Biochemist: I'd like to understand what makes a nanobody better against a winged helix-turn-helix transcriptional regulator from Cetobacterium, a member of a family of DNA-binding proteins. Here are the two starting sequences.

Target, possibly one domain of the full protein: MKIREKYTCPLELAYDILKGKWKMVILYQIHWRGKASLSELENDIVGINQKMLLQHLKELMKFGFVEKYNYEGYPLRVEYFLTENRGKKVVKVLEMMQDIGKEILDEIEK

Starting nanobody, 113 residues, numbered straight along the chain: QVQLQESGGGLVQPGGSLRLSCAASGTINSNYPRGWYRQAPGKERELVASIGRKGNTRYAESVEGRFTISRDNVKNTLYLQMNSLKPEDTAMYYCRDGFSNSWGQGTQVTVSS

Here is the predicted structure of the unmutated complex.
């Protein structure tokens, strides 16, 4: 992802990193599980394939939201988890967004 | 919005069995995985079992071999079969659809000798 030369607000940078069809869903799927394998994420997220998932995970790791752990031994096993600082902060943001979405859905379903 | 209602908890002796149920209504997306959490007094909530969109399951090490998660897609109901119960399984048990950040009241499981 390319960072802009100018931002009006730091919110725009956060949005540029998190925007798109699956990045927020990937973060939340890792959150509720605590940790997740690549296959678990691919299986649970409708419409994503492994190439797109790995590309998004790489970007989320670059910006400090996600880390991976390579378990030693055989077979090779990799799991993904949210970082203690920025990863946990983003979950709070996602949960507030869910609350807003629920409120709007409740009004629509009246 | 998904509404979840847990049931099936109770008091049992060590070695006993219970079957928890979680009825779901009003779904946004029934394809998201579902799980059972538990929280004992003074401890953090922990995920004990999950079932993914394609039926893949994962269990906490402490319950593997004793607990079985299952789902009835027709009834939109999640189950947790708990066998060979131990005092350390005593906790409030919650279900979750992997999408909602809300917790219901849960169902209490107490294993007492």
């Amino acid at each position: 992802m390319k960072i802009r030369e100018k931002y009006t607000c730091p919110l725009e940078l956060a949005y540029d990193i998190l925007k798109g069809k699956w990045k927020m869903v990937i973060l939340y799927q890792i959150h509720w599980r605590g940790k997740a394998s690549l296959s678990e994420l691919e299986n649970d997220i409708v419409g994503i394939n492994q190439k797109m998932l790995l590309q998004h995970l790489k970007e989320l790791m670059k910006f400090g939201f996600v880390e991976k752990y390579n378990y030693e031994g055989y077979p090779l096993r990799v799991e993904y988890f949210l970082t203690e600082n920025r990863g946990k902060k983003v979950v709070k943001v996602l949960e507030m967004m869910q609350d807003i979405g629920k409120e709007i859905l409740d009004e629509i379903e009246k | 919005q998904v509404q979840l209602q847990e049931s099936g908890g109770g008091l049992v002796q060590p070695g006993g069995s219970l079957r928890l149920s979680c009825a779901a209504s009003g779904t946004i997306n029934s394809n998201y995985p579902r799980g059972w959490y538990r929280q004992a007094p003074g401890k953090e909530r922990e995920l004990v079992a999950s079932i993914g969109r394609k039926g893949n399951t994962r269990y906490a090490e402490s319950v593997e071999g004793r607990f079985t998660i299952s789902r009835d897609n027709v009834k939109n109901t999640l189950y947790l079969q708990m066998n060979s119960l131990k005092p350390e399984d005593t906790a409030m048990y919650y279900c979750r659809d992997g999408f909602s950040n809300s917790w219901g009241q849960g169902t209490q499981v107490t294993v007492s000798s």

How does the starting design sit?

Structural biologist: All three CDRs touch the target, mostly on its helices. In CDR1, P33 packs on the target's W32 and D44. In CDR2, S50 also packs on W32, R53 reaches N43, D44 and V46, and R58 forms salt bridges with E40 and E79, though the target's positive R33 and K35 are close by. CDR3 lies along the target's 95–102 stretch: the backbone of F99 hydrogen-bonds to Q98, and N101 hydrogen-bonds to D99. Bear in mind that these structures and outcomes are computed, not measured, so whether any design really binds is unknown.

Biochemist: For my report I need a short answer: what is the expected effect on binding of G to A at position 52 together with F to W at position 99?

Structural biologist: Expected to diminish binding, by a large margin, so the parent sequence stays as it is. In the parent, G52 in CDR2 only grazes the target's R33 and D44, while F99 in CDR3 makes its backbone hydrogen bond to Q98. The mutant has no dependable modelled pose, so there are no new contacts to compare, and the old ones don't say which replacement is at fault.

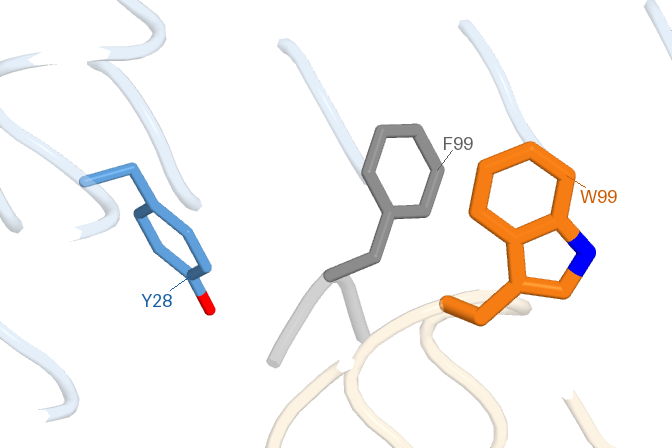
F to W at position 99 near the target's Y28, with the old side chain in gray, the new one in orange and the target's residues in blue. Only one of the repeated predictions is pictured each time, with dashes for its possible hydrogen bonds; the text counts only contacts that most of the models share.

Biochemist: Would G to N at position 35, N to S at position 56 and F to W at position 99, all together, help or hurt the interaction with the target?

Structural biologist: Help, according to the prediction, and all three replacements carry forward into the parent sequence. G35 in CDR1 has only slight contact with the target's W32; N35 packs on it, and its side chain hydrogen-bonds to the W32 backbone. N56 in CDR2 lies loosely near E40 and N43, whereas S56 hydrogen-bonds to R33 through both backbone and side chain. W99 keeps the backbone bond to Q98 and adds packing on K102 and L105, probably because it offers a larger aromatic surface. R58 gains contacts with K35, while Y37 loses its hydrogen bond to W32. The three gains can't be ranked, since they arrive together.

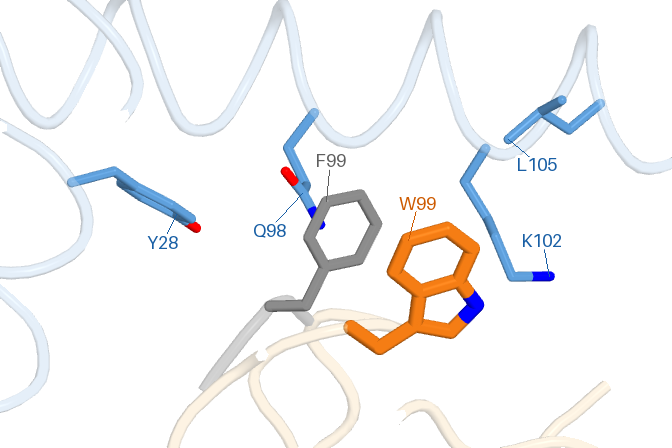
F to W at position 99, with the target's Y28, Q98, K102 and L105.

Biochemist: Does combining N to G at position 35, K to G at position 54 and W to Y at position 99 improve complementarity at the interface?

Structural biologist: No, predicted binding worsens greatly, and the parent sequence is kept. There, N35 holds W32, K54 in CDR2 packs on the target's N43, and W99 covers K102 and L105. The mutant gives no reliable placement. Glycine has no side chain to replace either the asparagine or the lysine contacts, which may contribute, but the share of each replacement is unknown.

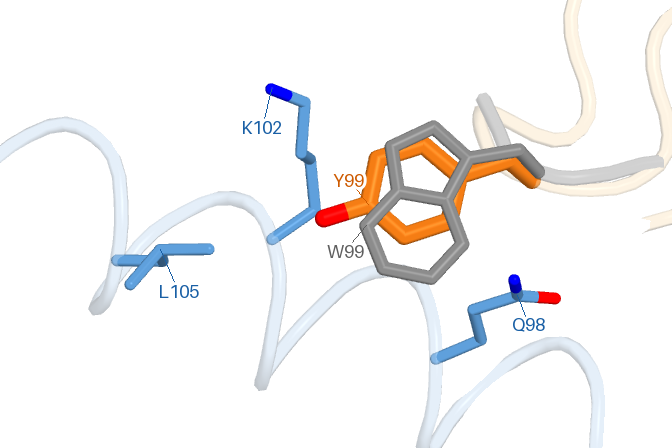
W to Y at position 99, with the target's Q98, K102 and L105.

Biochemist: What is the expected effect on binding of G to Y at position 98, on its own?

Structural biologist: Expected to enhance binding, so Y98 joins the parent sequence. G98 in CDR3 offers only a backbone hydrogen bond to the target's Q98. Y98 keeps that bond, packs on Y28, Q29 and W32, and hydrogen-bonds to Q29. The likely benefit is an aromatic ring set against a partly aromatic patch. There is a cost: R53 no longer packs on V46, and W99 loses its backbone bond to Q98.

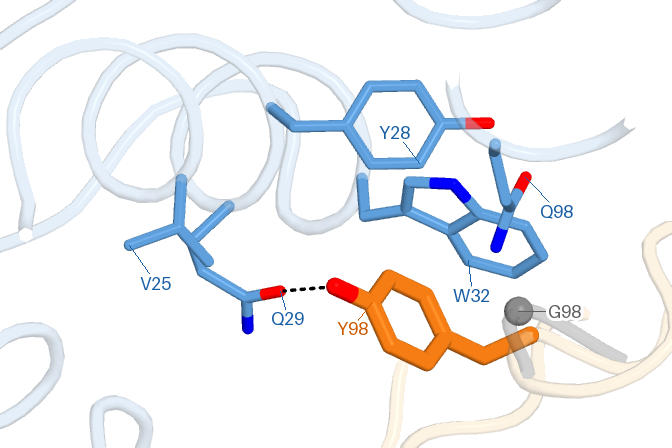
G to Y at position 98, with the target's V25, Y28, Q29, W32 and Q98.

Biochemist: Would N to H at position 35, W to F at position 99 and N to S at position 101 help or hurt?

Structural biologist: Hurt, and severely, by prediction; the parent sequence is unchanged. In it, N35 bonds to and packs on W32, W99 packs on K102 and L105, and N101 in CDR3 hydrogen-bonds to the target's D99. The mutant's pose can't be trusted, so what becomes of each contact is unclear, and three simultaneous replacements leave the cause open.

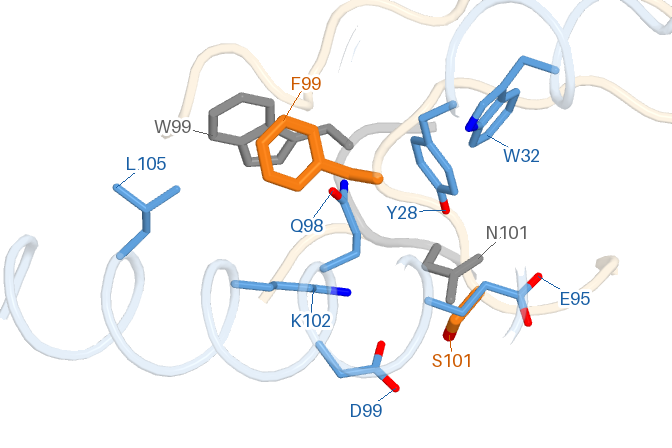
W to F at position 99 and N to S at position 101, with the target's Y28, W32, E95, Q98, D99, K102 and L105.

Biochemist: Does N to L at position 35, alone, improve complementarity with the target?

Structural biologist: No, binding is predicted to be much worse, and N35 stays. This mutant isolates the position. The asparagine side chain hydrogen-bonds to the backbone of W32 and packs on that residue. Leucine is similar in size but has no polar group to make the bond, which probably matters here. No convincing pose emerges for the mutant.

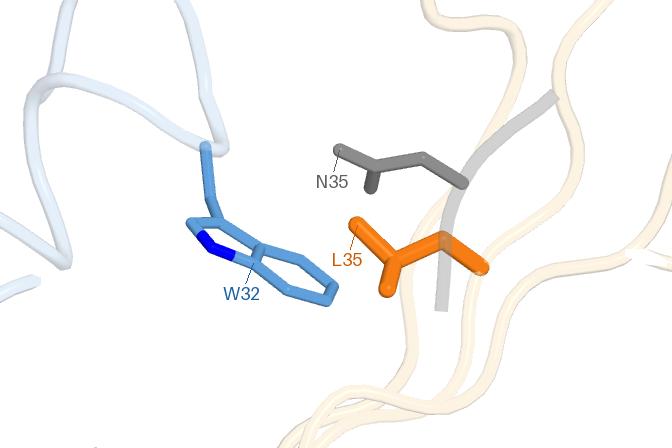
N to L at position 35, with the target's W32.

Biochemist: And the expected effect of S to V at position 50 with Y to Q at position 98?

Structural biologist: Expected to diminish binding, plainly though not drastically, so the parent sequence stands. S50 in CDR2 both packs on and hydrogen-bonds to the target's R33; V50 only packs, as valine's side chain can't hydrogen-bond. Q98 keeps its hydrogen bonds to Q29 and Q98 of the target and still packs on Y28 and W32, but no longer on Q29. S56 also loses its backbone bond to R33. The two replacements can't be separated.

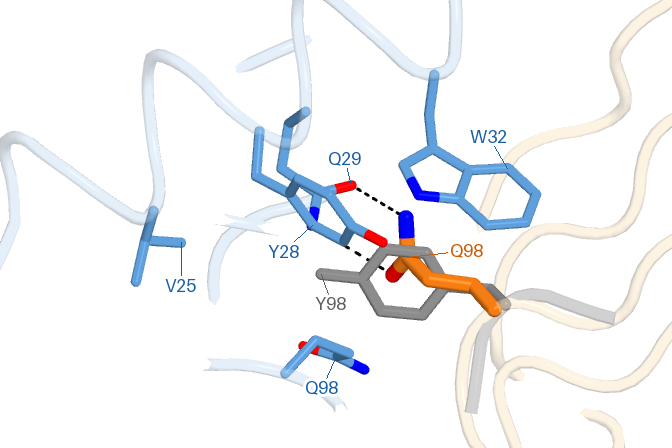
Y to Q at position 98, with the target's V25, Y28, Q29, W32 and Q98.

Biochemist: Would G to R at position 52, K to D at position 54 and N to M at position 101 help or hurt?

Structural biologist: Hurt, with a large predicted loss, so none is adopted. In the parent sequence, G52 skims R33 and D44, K54 packs on N43, and N101 hydrogen-bonds to D99. Methionine can't replace that last bond, which may be part of the problem. With no firm pose for the mutant, the contacts don't settle the rest.

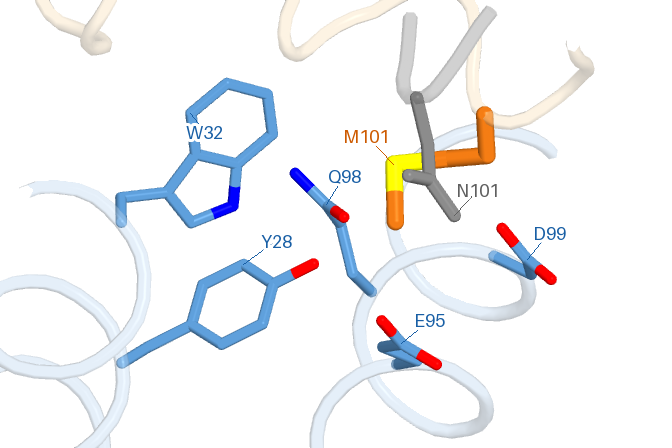
N to M at position 101, laid onto the earlier design's pose, with the target's Y28, W32, E95, Q98 and D99.

Biochemist: Does the trio of I to V at position 51, R to Y at position 58 and D to I at position 97 improve complementarity?

Structural biologist: No, predicted binding worsens badly, and the parent sequence remains. I51 and D97 have only marginal contact, with the target's R33 and W32 respectively. R58 does far more: it forms salt bridges with E40 and E79, and it hydrogen-bonds to the K35 backbone and packs on K35. Tyrosine carries no positive charge to pair with those acids, a plausible reason for the loss. The mutant has no well-defined pose, and the other two replacements may also play a part.

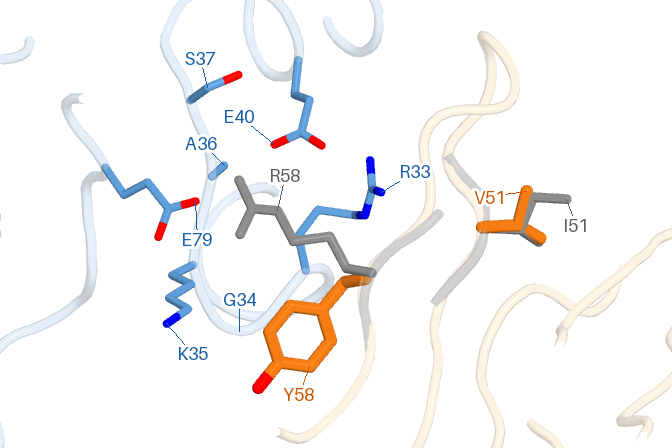
R to Y at position 58 and I to V at position 51, laid onto the earlier design's pose, with the target's R33, G34, K35, A36, S37, E40 and E79.

Biochemist: What is the expected effect of Y to F at position 32 combined with Y to G at position 98?

Structural biologist: Expected to enhance binding, so the parent sequence now has F32 and returns to G98. Y32 in CDR1 has no steady contact with the target, while Y98 packs on Y28, Q29 and W32. In the mutant, F32 packs on those same three residues, and G98 keeps its backbone bond to Q98. One aromatic ring seems to take over the patch from another, although the side-chain bond to Q29 is gone. P33 also gains packing on Q29 and R33, and R53 packs on V46 again. The pair shares the credit.

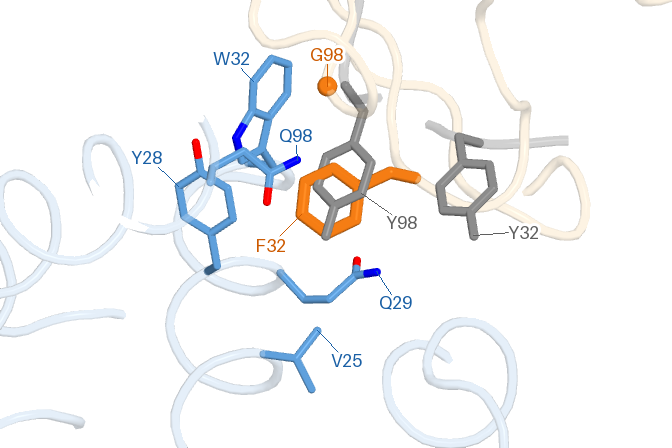
Y to G at position 98 and Y to F at position 32, with the target's V25, Y28, Q29, W32 and Q98.

Biochemist: Would I to W at position 51, by itself, help or hurt?

Structural biologist: Hurt, and by a wide margin in the prediction; I51 is retained. Both the isoleucine and the tryptophan only brush the target's R33. Around them, L47 gains packing on R33 and P33 loses it. Those small shifts don't explain so large a drop.

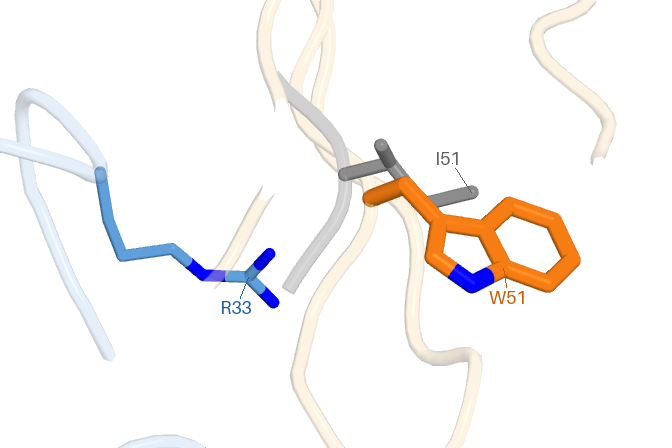
I to W at position 51, with the target's R33.

Biochemist: Does P to V at position 33 with K to S at position 54 improve complementarity?

Structural biologist: No, binding is predicted to worsen, though not drastically, and the parent sequence holds. P33 packs on Q29, W32 and R33; V33 keeps the last two but loses Q29. S54 still packs on N43, as K54 does, and adds hydrogen bonds to D44 through backbone and side chain. So new polar contacts don't guarantee a better prediction, and the contacts don't show which replacement costs more.

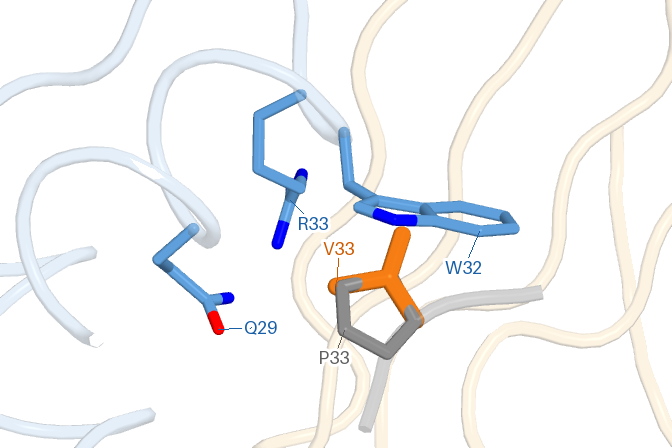
P to V at position 33, with the target's Q29, W32 and R33.

Biochemist: What is the expected effect of S to W at position 56, alone?

Structural biologist: Expected to diminish binding strongly, so S56 stays. The serine hydrogen-bonds to R33 through backbone and side chain. W56 loses both bonds and packs on E40 and N43 instead, and S50 loses its contacts with R33 as well. Tryptophan is probably too bulky to keep this small polar arrangement around R33.

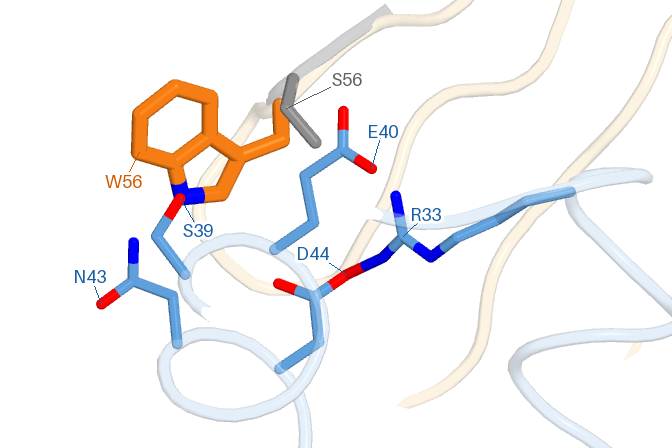
S to W at position 56, with the target's R33, S39, E40, N43 and D44.

Biochemist: Would N to M at position 31 plus P to N at position 33 help or hurt?

Structural biologist: Hurt, with a large predicted loss, and neither is kept. N31 touches Q29 and D44 only lightly, and M31 has no lasting contact. N33 gains a hydrogen bond to Q29 and still packs on W32, but no longer on R33. The bigger change is next door, where F32 loses its packing on Y28, Q29 and W32. That lost aromatic contact probably outweighs the new bond, whichever replacement causes it.

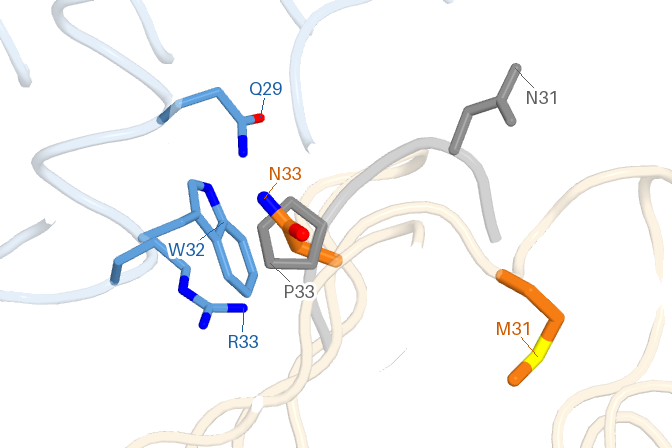
P to N at position 33 and N to M at position 31, with the target's Q29, W32 and R33.

Biochemist: Does P to L at position 33 with R to I at position 96 improve complementarity?

Structural biologist: No, predicted binding worsens greatly, and the parent sequence stays. P33 packs on Q29, W32 and R33, whereas L33 has no steady contact. R96 in CDR3 packs on W32 and forms a salt bridge with E95; I96 keeps the packing but, being uncharged, can't form the bridge. F32 also lets go of Y28 and Q29, and S50 loses its hydrogen bond to R33. R34 gains a bond to Q29 and S100 packs on K102, apparently too little to compensate. The blame can't be divided.

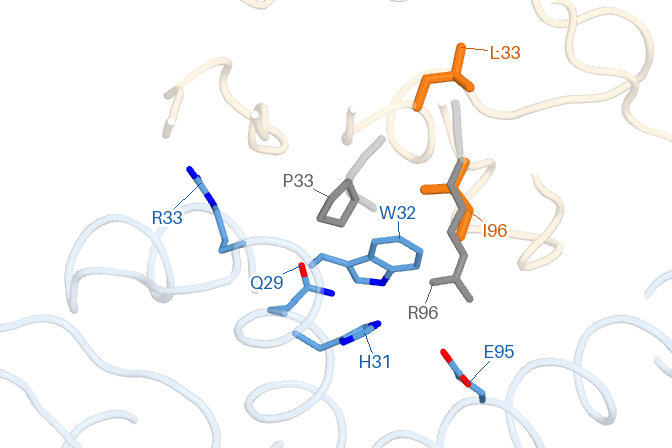
R to I at position 96 and P to L at position 33, with the target's Q29, H31, W32, R33 and E95.

Biochemist: What is the expected effect of N to W at position 35, alone?

Structural biologist: Expected to diminish binding, again by a large margin, so N35 remains. It hydrogen-bonds to the W32 backbone and packs on W32. Tryptophan is much larger and probably doesn't fit in the asparagine's place; the mutant yields no confident position on the target.

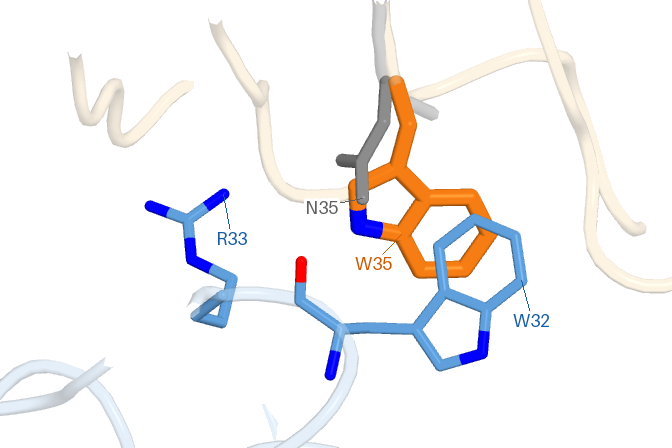
N to W at position 35, laid onto the earlier design's pose, with the target's W32 and R33.

Biochemist: Which sequence is the overall best, then?

Structural biologist: The one with F32, N35, S56 and W99, and with the original G98. It is predicted to be far better than the starting design, with a confident modelled interface.

Best design: QVQLQESGGGLVQPGGSLRLSCAASGTINSNFPRNWYRQAPGKERELVASIGRKGSTRYAESVEGRFTISRDNVKNTLYLQMNSLKPEDTAMYYCRDGWSNSWGQGTQVTVSS

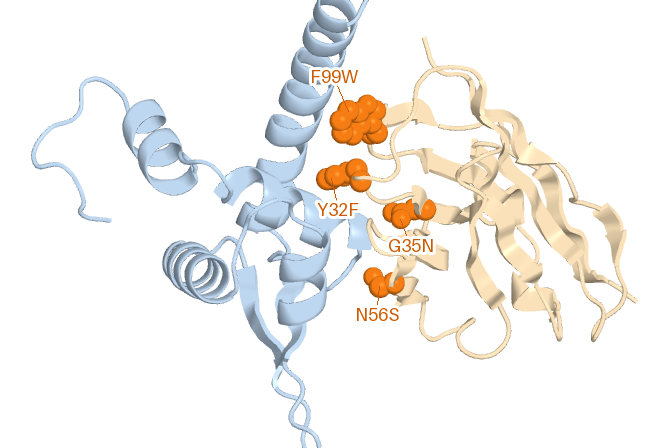
The whole final complex, with the target in pale blue, the binder in pale orange and the side chains that differ from the start as orange spheres.

Biochemist: So what does this target want from a binder?

Structural biologist: The predictions favor an aromatic side chain over the patch formed by the target's Y28, Q29 and W32. Y98 fills that role alone, and F32 does so with glycine back at position 98. Beside it, position 35 wants a compact polar residue: asparagine holds W32, while leucine and tryptophan each fail alone, and glycine and histidine fail in company.

Around the target's R33, small polar side chains suit positions 50 and 56. Tryptophan at 56 is clearly unfavorable; valine at 50 is less certain, as it is tested only alongside another replacement. Tryptophan at 51 is also best avoided, for reasons the contacts don't reveal.

Charge matters too. R58 faces E40 and E79, and R96 faces E95, so keeping both positive is sensible, though neither is tested alone. Tryptophan at 99 covers K102 and L105 in the best design, but it also appears in a failed mutant, and tyrosine and phenylalanine there are tried only in combinations. P33, K54, N101 and G52 are likewise safest left alone: every mutant that changes them is predicted to be worse, but always with other replacements present.